# Designing a nanobody against a DUF3168 protein

The surface this nanobody covers, on a DUF3168 domain-containing protein from Curtobacterium, is a stretch of beta strands and their neighboring loops. It mixes hydrophobic leucines and isoleucines with polar glutamines and serines and a few charged side chains. The structures and binding outcomes described here are all computed, and none was measured experimentally.

Target sequence: MSTTLATSDLTKLRDEITAAITAAGITAVAYLPDRLNPPLALVQPGSPYIEPSKTSRPGAVRWAIHHEVILLVAPGDKRHQTVSLDALIEDSLGALVPFGIDQVAQPYSLQIGQNGPSYFAARIQLTTTR

Starting nanobody: EVQLLESGGGLVQAGDSLRLSCAASGRIDPNYALGWFRQAPGKEREFVAAIELYLGFIYYADSVKGRFTISRDNAKNTVYLQMNSLKPEDTAIYYCAAIRRSGGGSLFDPDAVDYWGQGTQVTVSS

Structure prediction before any mutation:
Amino acid sequence: MSTTLATSDLTKLRDEITAAITAAGITAVAYLPDRLNPPLALVQPGSPYIEPSKTSRPGAVRWAIHHEVILLVAPGDKRHQTVSLDALIEDSLGALVPFGIDQVAQPYSLQIGQNGPSYFAARIQLTTTR
Amino acid sequence: EVQLLESGGGLVQAGDSLRLSCAASGRIDPNYALGWFRQAPGKEREFVAAIELYLGFIYYADSVKGRFTISRDNAKNTVYLQMNSLKPEDTAIYYCAAIRRSGGGSLFDPDAVDYWGQGTQVTVSS
Repeated sequence: MSTTLATSDLTKLRDEITAAITAAGITAVAYLPDRLNPPLALVQPGSPYIEPSKTSRPGAVRWAIHHEVILLVAPGDKRHQTVSLDALIEDSLGALVPFGIDQVAQPYSLQIGQNGPSYFAARIQLTTTR
Repeated sequence: EVQLLESGGGLVQAGDSLRLSCAASGRIDPNYALGWFRQAPGKEREFVAAIELYLGFIYYADSVKGRFTISRDNAKNTVYLQMNSLKPEDTAIYYCAAIRRSGGGSLFDPDAVDYWGQGTQVTVSS
């Protein structure tokens, strides 16, 4: 395992996460498109994006790389949204096992952009060490 | 260092509207959200609304959803809170906040706030 992280390694990791979700039959995007057609998964950098791993030592740095997967379901009544989001979460977690699942935060209403529509959403946190 | 300066508070009647502004000085890391918390007399600070700087994701507390609108002017490094249909229970000191999250945390917890403004009083009379 290299202690040096190249820029192409970050793109490869994001693409791998996106591809795993797509292989599970879920529409997944790695960058925010102009128009969203839920249900979908958005893969984005976490916060922080990259930091030294807690197992790092001087001269032997390992990197913790954080991603977030934002799951969005189509608007509708609260019961249908909750059931749809639970199913989307379950399917996504199955696909994401290899990528260091930290948690799924409490679902919430998410508006994208100042004048955009609102979606019922969940956020899956991932940490991969390199 | 980030400094946050709120303005626009005041005394209004129930049903009125008010617009708060928060100007941020200095460069703010895109991994922050900018938003608003409020504190009524004798109560803890509670989340009101926030906008993440990276992709513009917006969050509202249930108690203000549909009445308040958060917006951002990227050119002026400023966020706004448009407060419509104000109620006496909206009376509080409103604080601008810069909120950083690191995996798993909650934007809605005051302990996630790295930088607070000084606060601006909003009073809604019956």

Residues are numbered sequentially along each chain, without an antibody numbering scheme. The binder's three variable loops are CDR1, CDR2 and CDR3. Each trial applies one or more script-chosen substitutions to the running best, initially the starting nanobody, and is compared with it.

1. Y54L and F57M, both in CDR2, put the design far behind in the prediction. Binder Y54 rests against target Q44 and P45, while binder F57 meets a hydrophobic patch of target I70, L110 and I112. The variant cannot be placed reliably. Leucine and methionine may be poor substitutes for flat rings here, though their effects cannot be separated.

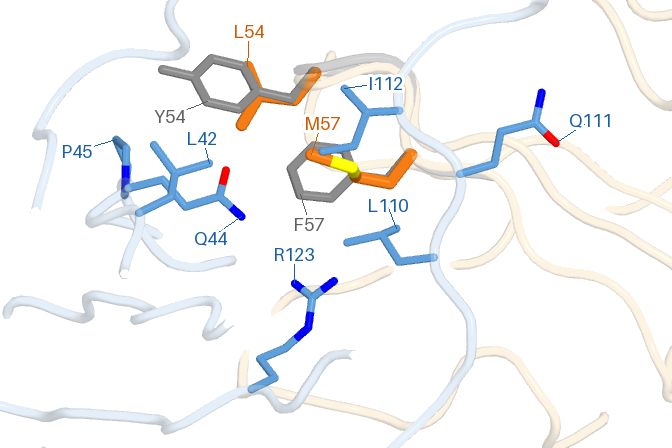
F57M and Y54L laid onto the earlier pose near target Q44, P45, L110 and I112, with old side chains gray, new ones orange and target residues blue. Each close-up shows one of several predicted models, with close polar atoms joined by dashes; the text counts only contacts that most of the models share.

2. With Y59W in CDR2, computed binding goes down sharply. The binder's tyrosine lies against target Y108 and L110 and hydrogen-bonds to target R123. Tryptophan is bulkier and lacks the hydroxyl, either of which could explain why no dependable binding position emerges.

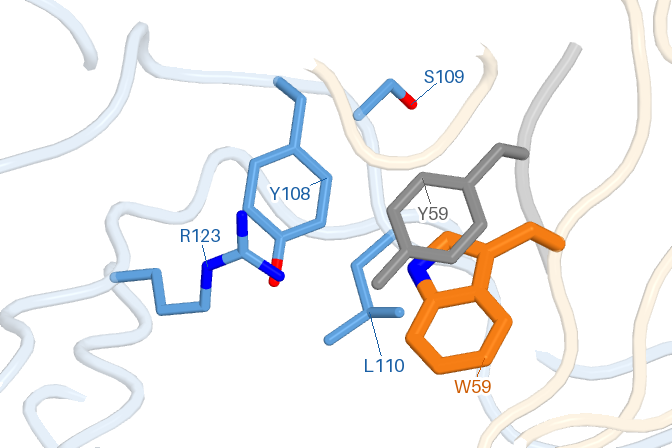
Y59W beside target Y108, L110 and R123.

3. N31T, in CDR1, is inferior by the score. Binder N31 sits against target S47, a loop residue, and with threonine the complex becomes uncertain. A shorter side chain that branches close to the backbone may meet this serine less comfortably.

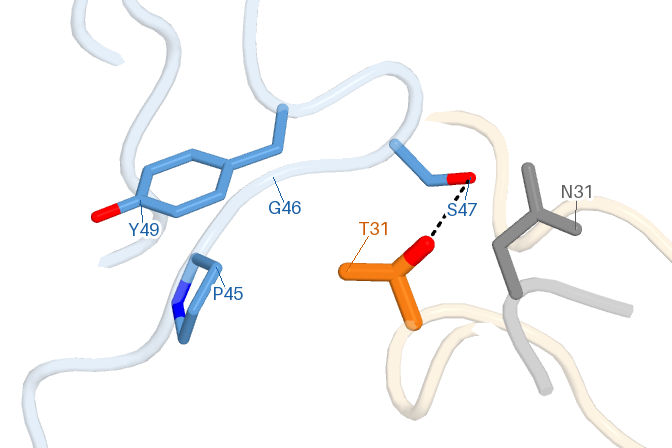
N31T near target P45, G46 and S47.

4. G104S, in CDR3, leaves computed binding about the same and is not kept. The glycine's backbone hydrogen bond to target Q103 gives way to a glancing contact from serine, suggesting that this bond contributes little.

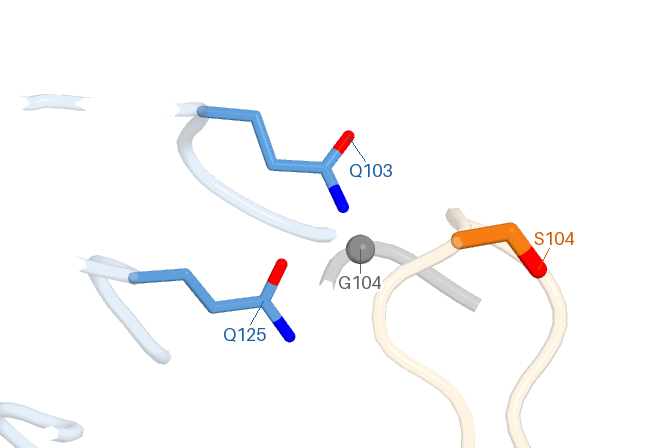
G104S with target Q103 and Q125.

5. The CDR2 pair Y54L and Y59L comes out far behind in the prediction. The binder gives up the ring against target Q44 and P45, along with the tyrosine that contacts target Y108, L110 and R123, and its placement becomes unreliable. Leucine offers neither a flat face nor a hydroxyl, and either substitution could be responsible.

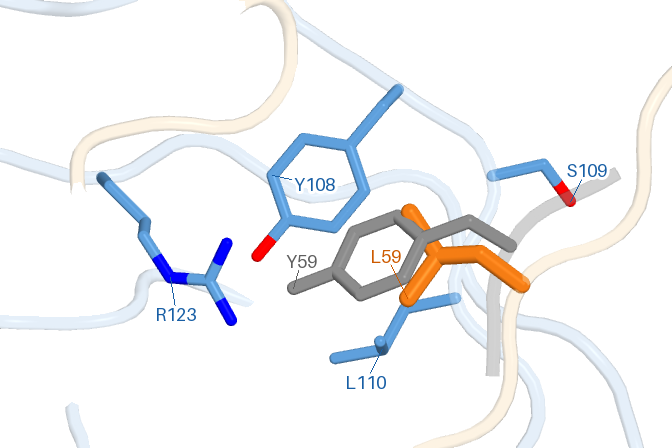
Y59L next to target Y108, L110 and R123.

6. G103N, in CDR3, is about level by the score and is set aside. The glycine's backbone hydrogen-bonds to that of target S47, whereas asparagine leans on target H66 and hydrogen-bonds there. Binder K65 also gains a hydrogen bond to target S109. The exchange appears to be an even one.

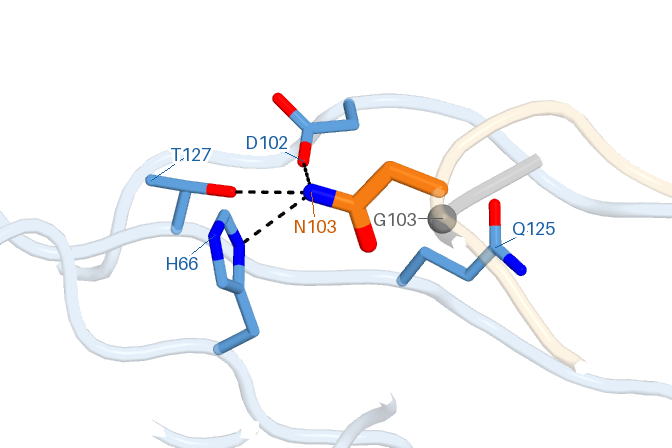
G103N near target H66, D102, Q125 and T127.

7. Combining F57Y in CDR2 with S102N in CDR3 sends computed binding far down. Binder S102 only grazes target S47, while binder F57 sits on target I70, L110 and I112. A hydroxyl on that hydrophobic patch could be costly, but with paired substitutions and no trustworthy model of the new complex, this remains an inference.

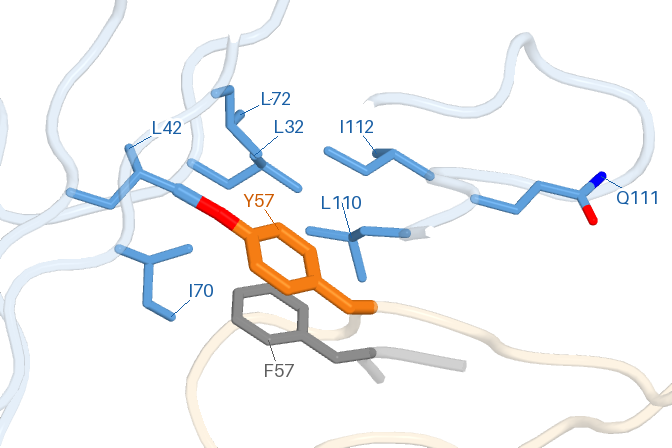
F57Y among target I70, L110 and I112.

8. N31D, in CDR1, comes out ahead in the prediction and becomes the running best. Aspartate keeps asparagine's contact with target S47 and adds a hydrogen bond to it. It has nearly the same shape as asparagine, unlike threonine, and its carboxylate is a good hydrogen-bond acceptor, which plausibly explains the gain.

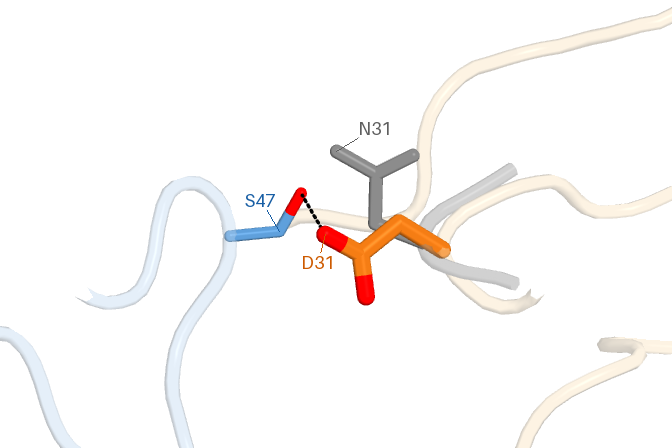
N31D beside target S47.

9. D31L in CDR1 with R101E in CDR3 is inferior by the score. Leucine loses the aspartate's hold on target S47. Binder R101 forms a salt bridge with target E68 and hydrogen-bonds to the backbone of target P45, while glutamate instead rests on target P48. The binder gains contacts from Y32 to target S47 and R123 and from R100 to target S47, but its framework I70 loses a backbone hydrogen bond to target Q114. Removing a positive charge near target R123 apparently does not repay these losses.

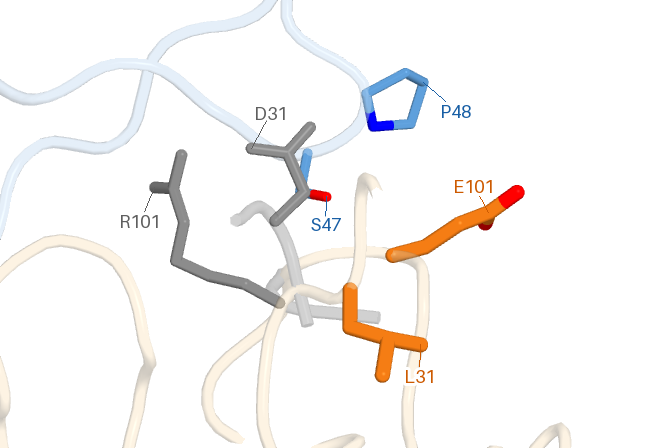
R101E and D31L near target S47 and P48, with the old binder laid onto the new pose.

10. Computed binding drops steeply with Y54H in CDR2 and R101N in CDR3. Histidine offers target Q44 and P45 a smaller, more polar ring, and short, neutral asparagine cannot reproduce the salt bridge to target E68. Either may matter, and the variant's position is too uncertain to show new contacts.

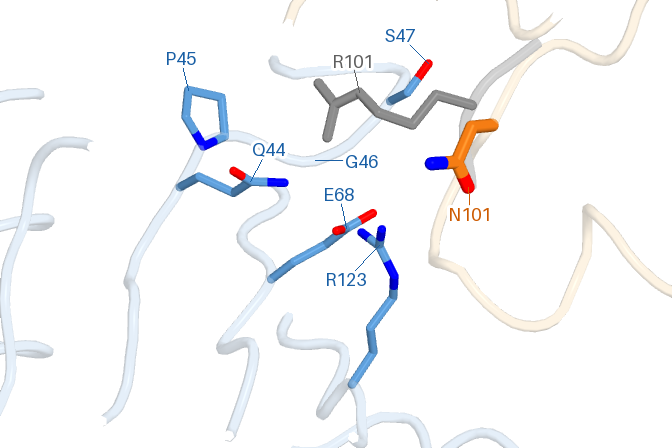
R101N with target P45, E68 and R123.

11. Y59I in CDR2 and R101T in CDR3 together are far inferior by the score. Isoleucine's side chain cannot make the tyrosine's hydrogen bond to target R123, and threonine lacks arginine's reach and charge for target E68. No convincing complex results, perhaps because both loops lose an anchor.

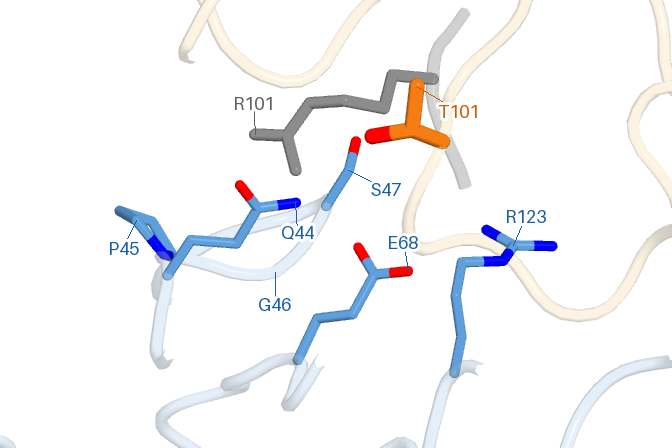
R101T near target P45, S47, E68 and R123.

12. With S102G and S106K, both in CDR3, computed binding goes up, and both join D31 in the running best. Binder S102 only brushes target S47, E68 and Q125, whereas glycine makes a backbone hydrogen bond to target R123. Binder R101 also settles against target S47. Glycine's flexibility may let the loop fit more closely. Binder position 106 has no lasting contact before or after, but a contribution from lysine cannot be excluded.

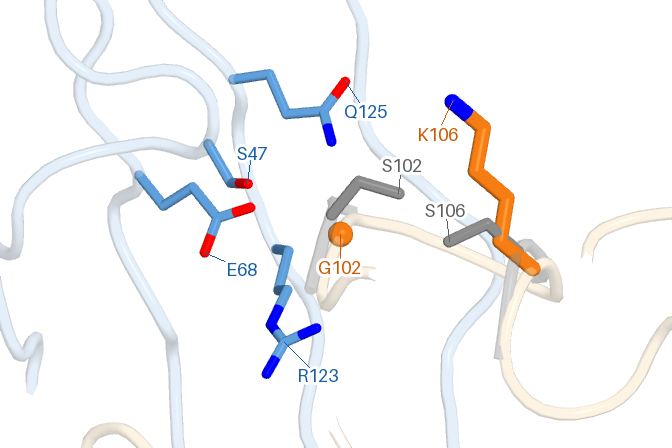
S102G and S106K with target S47, E68, R123 and Q125.

13. F57I in CDR2 plus G103R in CDR3 falls far behind in the prediction. Where phenylalanine spans target I70, L110 and I112, isoleucine retains only L110. The new arginine finds no steady partner where glycine skimmed the surface, and the contacts from binder I70 to target Q114 and binder R101 to target S47 disappear. Poorer coverage of the hydrophobic patch is a likely cause, though the arginine may share the blame.

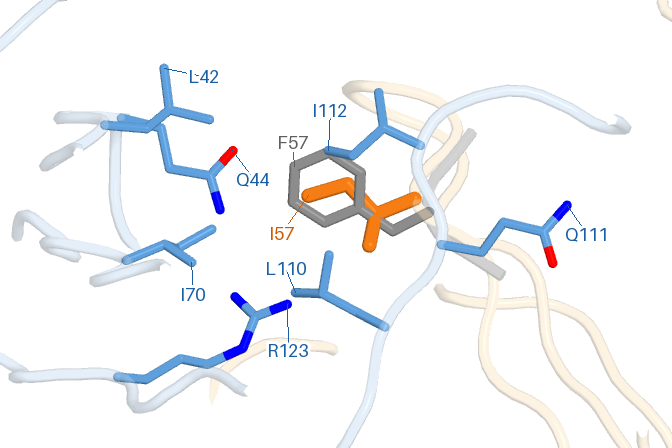
F57I beside target I70, L110 and I112.

14. The CDR2 substitutions L55Q and I58L are superior by the score, and both enter the running best. Binder L55 makes only faint contact with target L32, L42 and Q44. Glutamine lies against L32 and hydrogen-bonds to Q44, which seems to suit this partly polar spot. Binder L58 preserves the isoleucine's packing with target Q111 and Q114 and its backbone pairing with Q111, while binder G102 gains a backbone hydrogen bond to target Q125. The contacts point toward the glutamine, but neither substitution is tested alone.

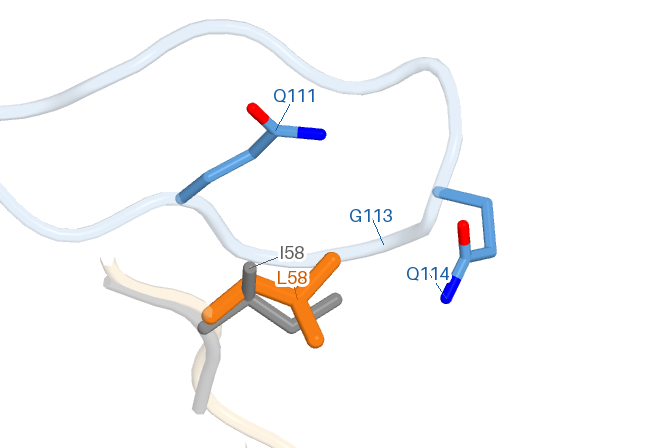
I58L alongside target Q111, G113 and Q114.

15. G56F and F57T, neighbors in CDR2, bring computed binding down by a large margin. Binder F57 now covers target L32 as well as I70, L110 and I112, probably too much surface for a small, polar threonine. A ring at binder position 56, where glycine just reaches target Q111, could also strain the loop. The prediction finds no clear placement for this variant.

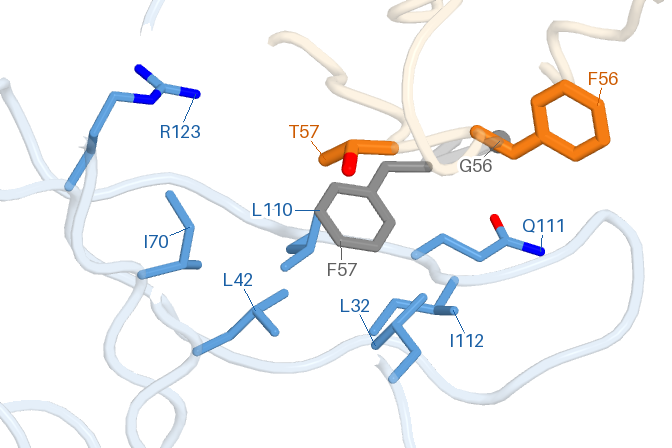
F57T and G56F near target L32, I70, L110, Q111 and I112.

16. G105L and L107P, in CDR3, come out about even in the prediction and are not carried forward. Neither position holds a steady target contact before or after. Elsewhere, binder K106 gains contact with target Q106, while binder G102 loses its bond to target Q125 and binder F108 leaves target Y108. These shifts may be minor or may cancel out.

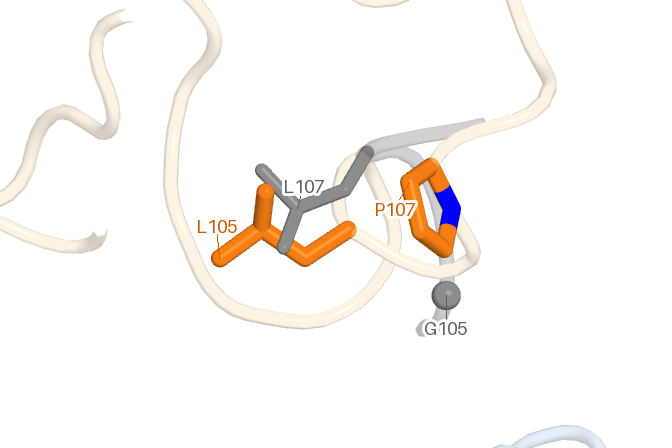
G105L and L107P, with the old binder laid onto the new pose and no target residue close enough to draw.

17. With G103A and G105L in CDR3, computed binding is essentially unchanged, and the running best stands. Neither glycine has a steady partner; alanine just grazes target Q103 and Q125, and leucine adds no lasting contact. Binder G102 again loses its hydrogen bond to target Q125, suggesting that this bond is dispensable.

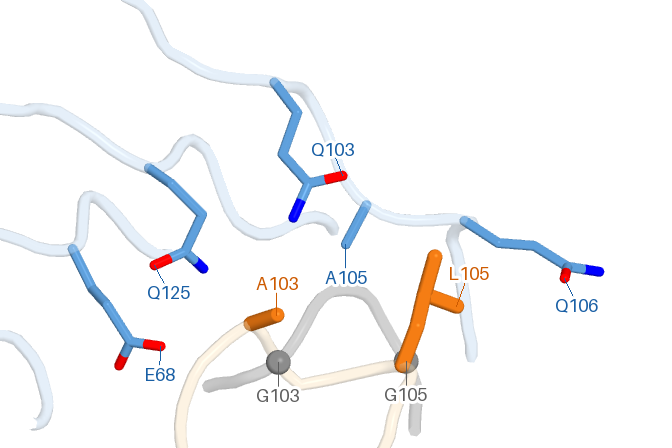
G103A and G105L with target Q103, A105, Q106 and Q125.

The best design overall comes from trial 14 and carries N31D, L55Q, I58L, S102G and S106K. It comes out far ahead of the starting nanobody in the prediction, with moderate confidence in its modelled interface.

Final nanobody: EVQLLESGGGLVQAGDSLRLSCAASGRIDPDYALGWFRQAPGKEREFVAAIELYQGFLYYADSVKGRFTISRDNAKNTVYLQMNSLKPEDTAIYYCAAIRRGGGGKLFDPDAVDYWGQGTQVTVSS

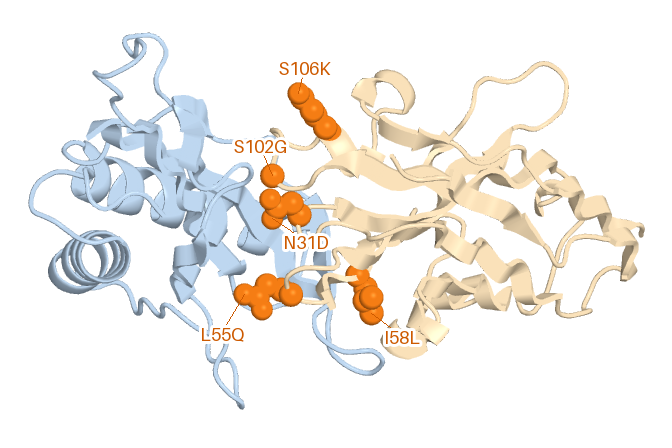
The whole final complex, with the target pale blue, the binder pale orange and the side chains that differ from the start as orange spheres.

The predictions favor a binder built around aromatic side chains in CDR2: F57 on the hydrophobic patch of target L32, I70, L110 and I112, Y54 against target Q44 and P45, and Y59 against target Y108 and L110 with a hydrogen bond to R123. Every variant that replaces one of these falls far behind, although only Y59 is changed alone.

Around that core, the predictions favor well-matched polar partners: binder D31 for target S47, binder Q55 for target Q44, and the long, positive binder R101 for target E68. Binder E52, never varied, forms a salt bridge with target R123. Binder position 58 pairs its backbone with target Q111 as either isoleucine or leucine, and glycine appears to suit binder position 102.

The changes to avoid, by these predictions, are trading the CDR2 rings for aliphatic, more polar or bulkier side chains, placing threonine at binder position 31, and probably removing the charge and reach of binder R101. Binder positions 103 to 105 and 107 tolerate several substitutions, but none of those tried brings a predicted gain.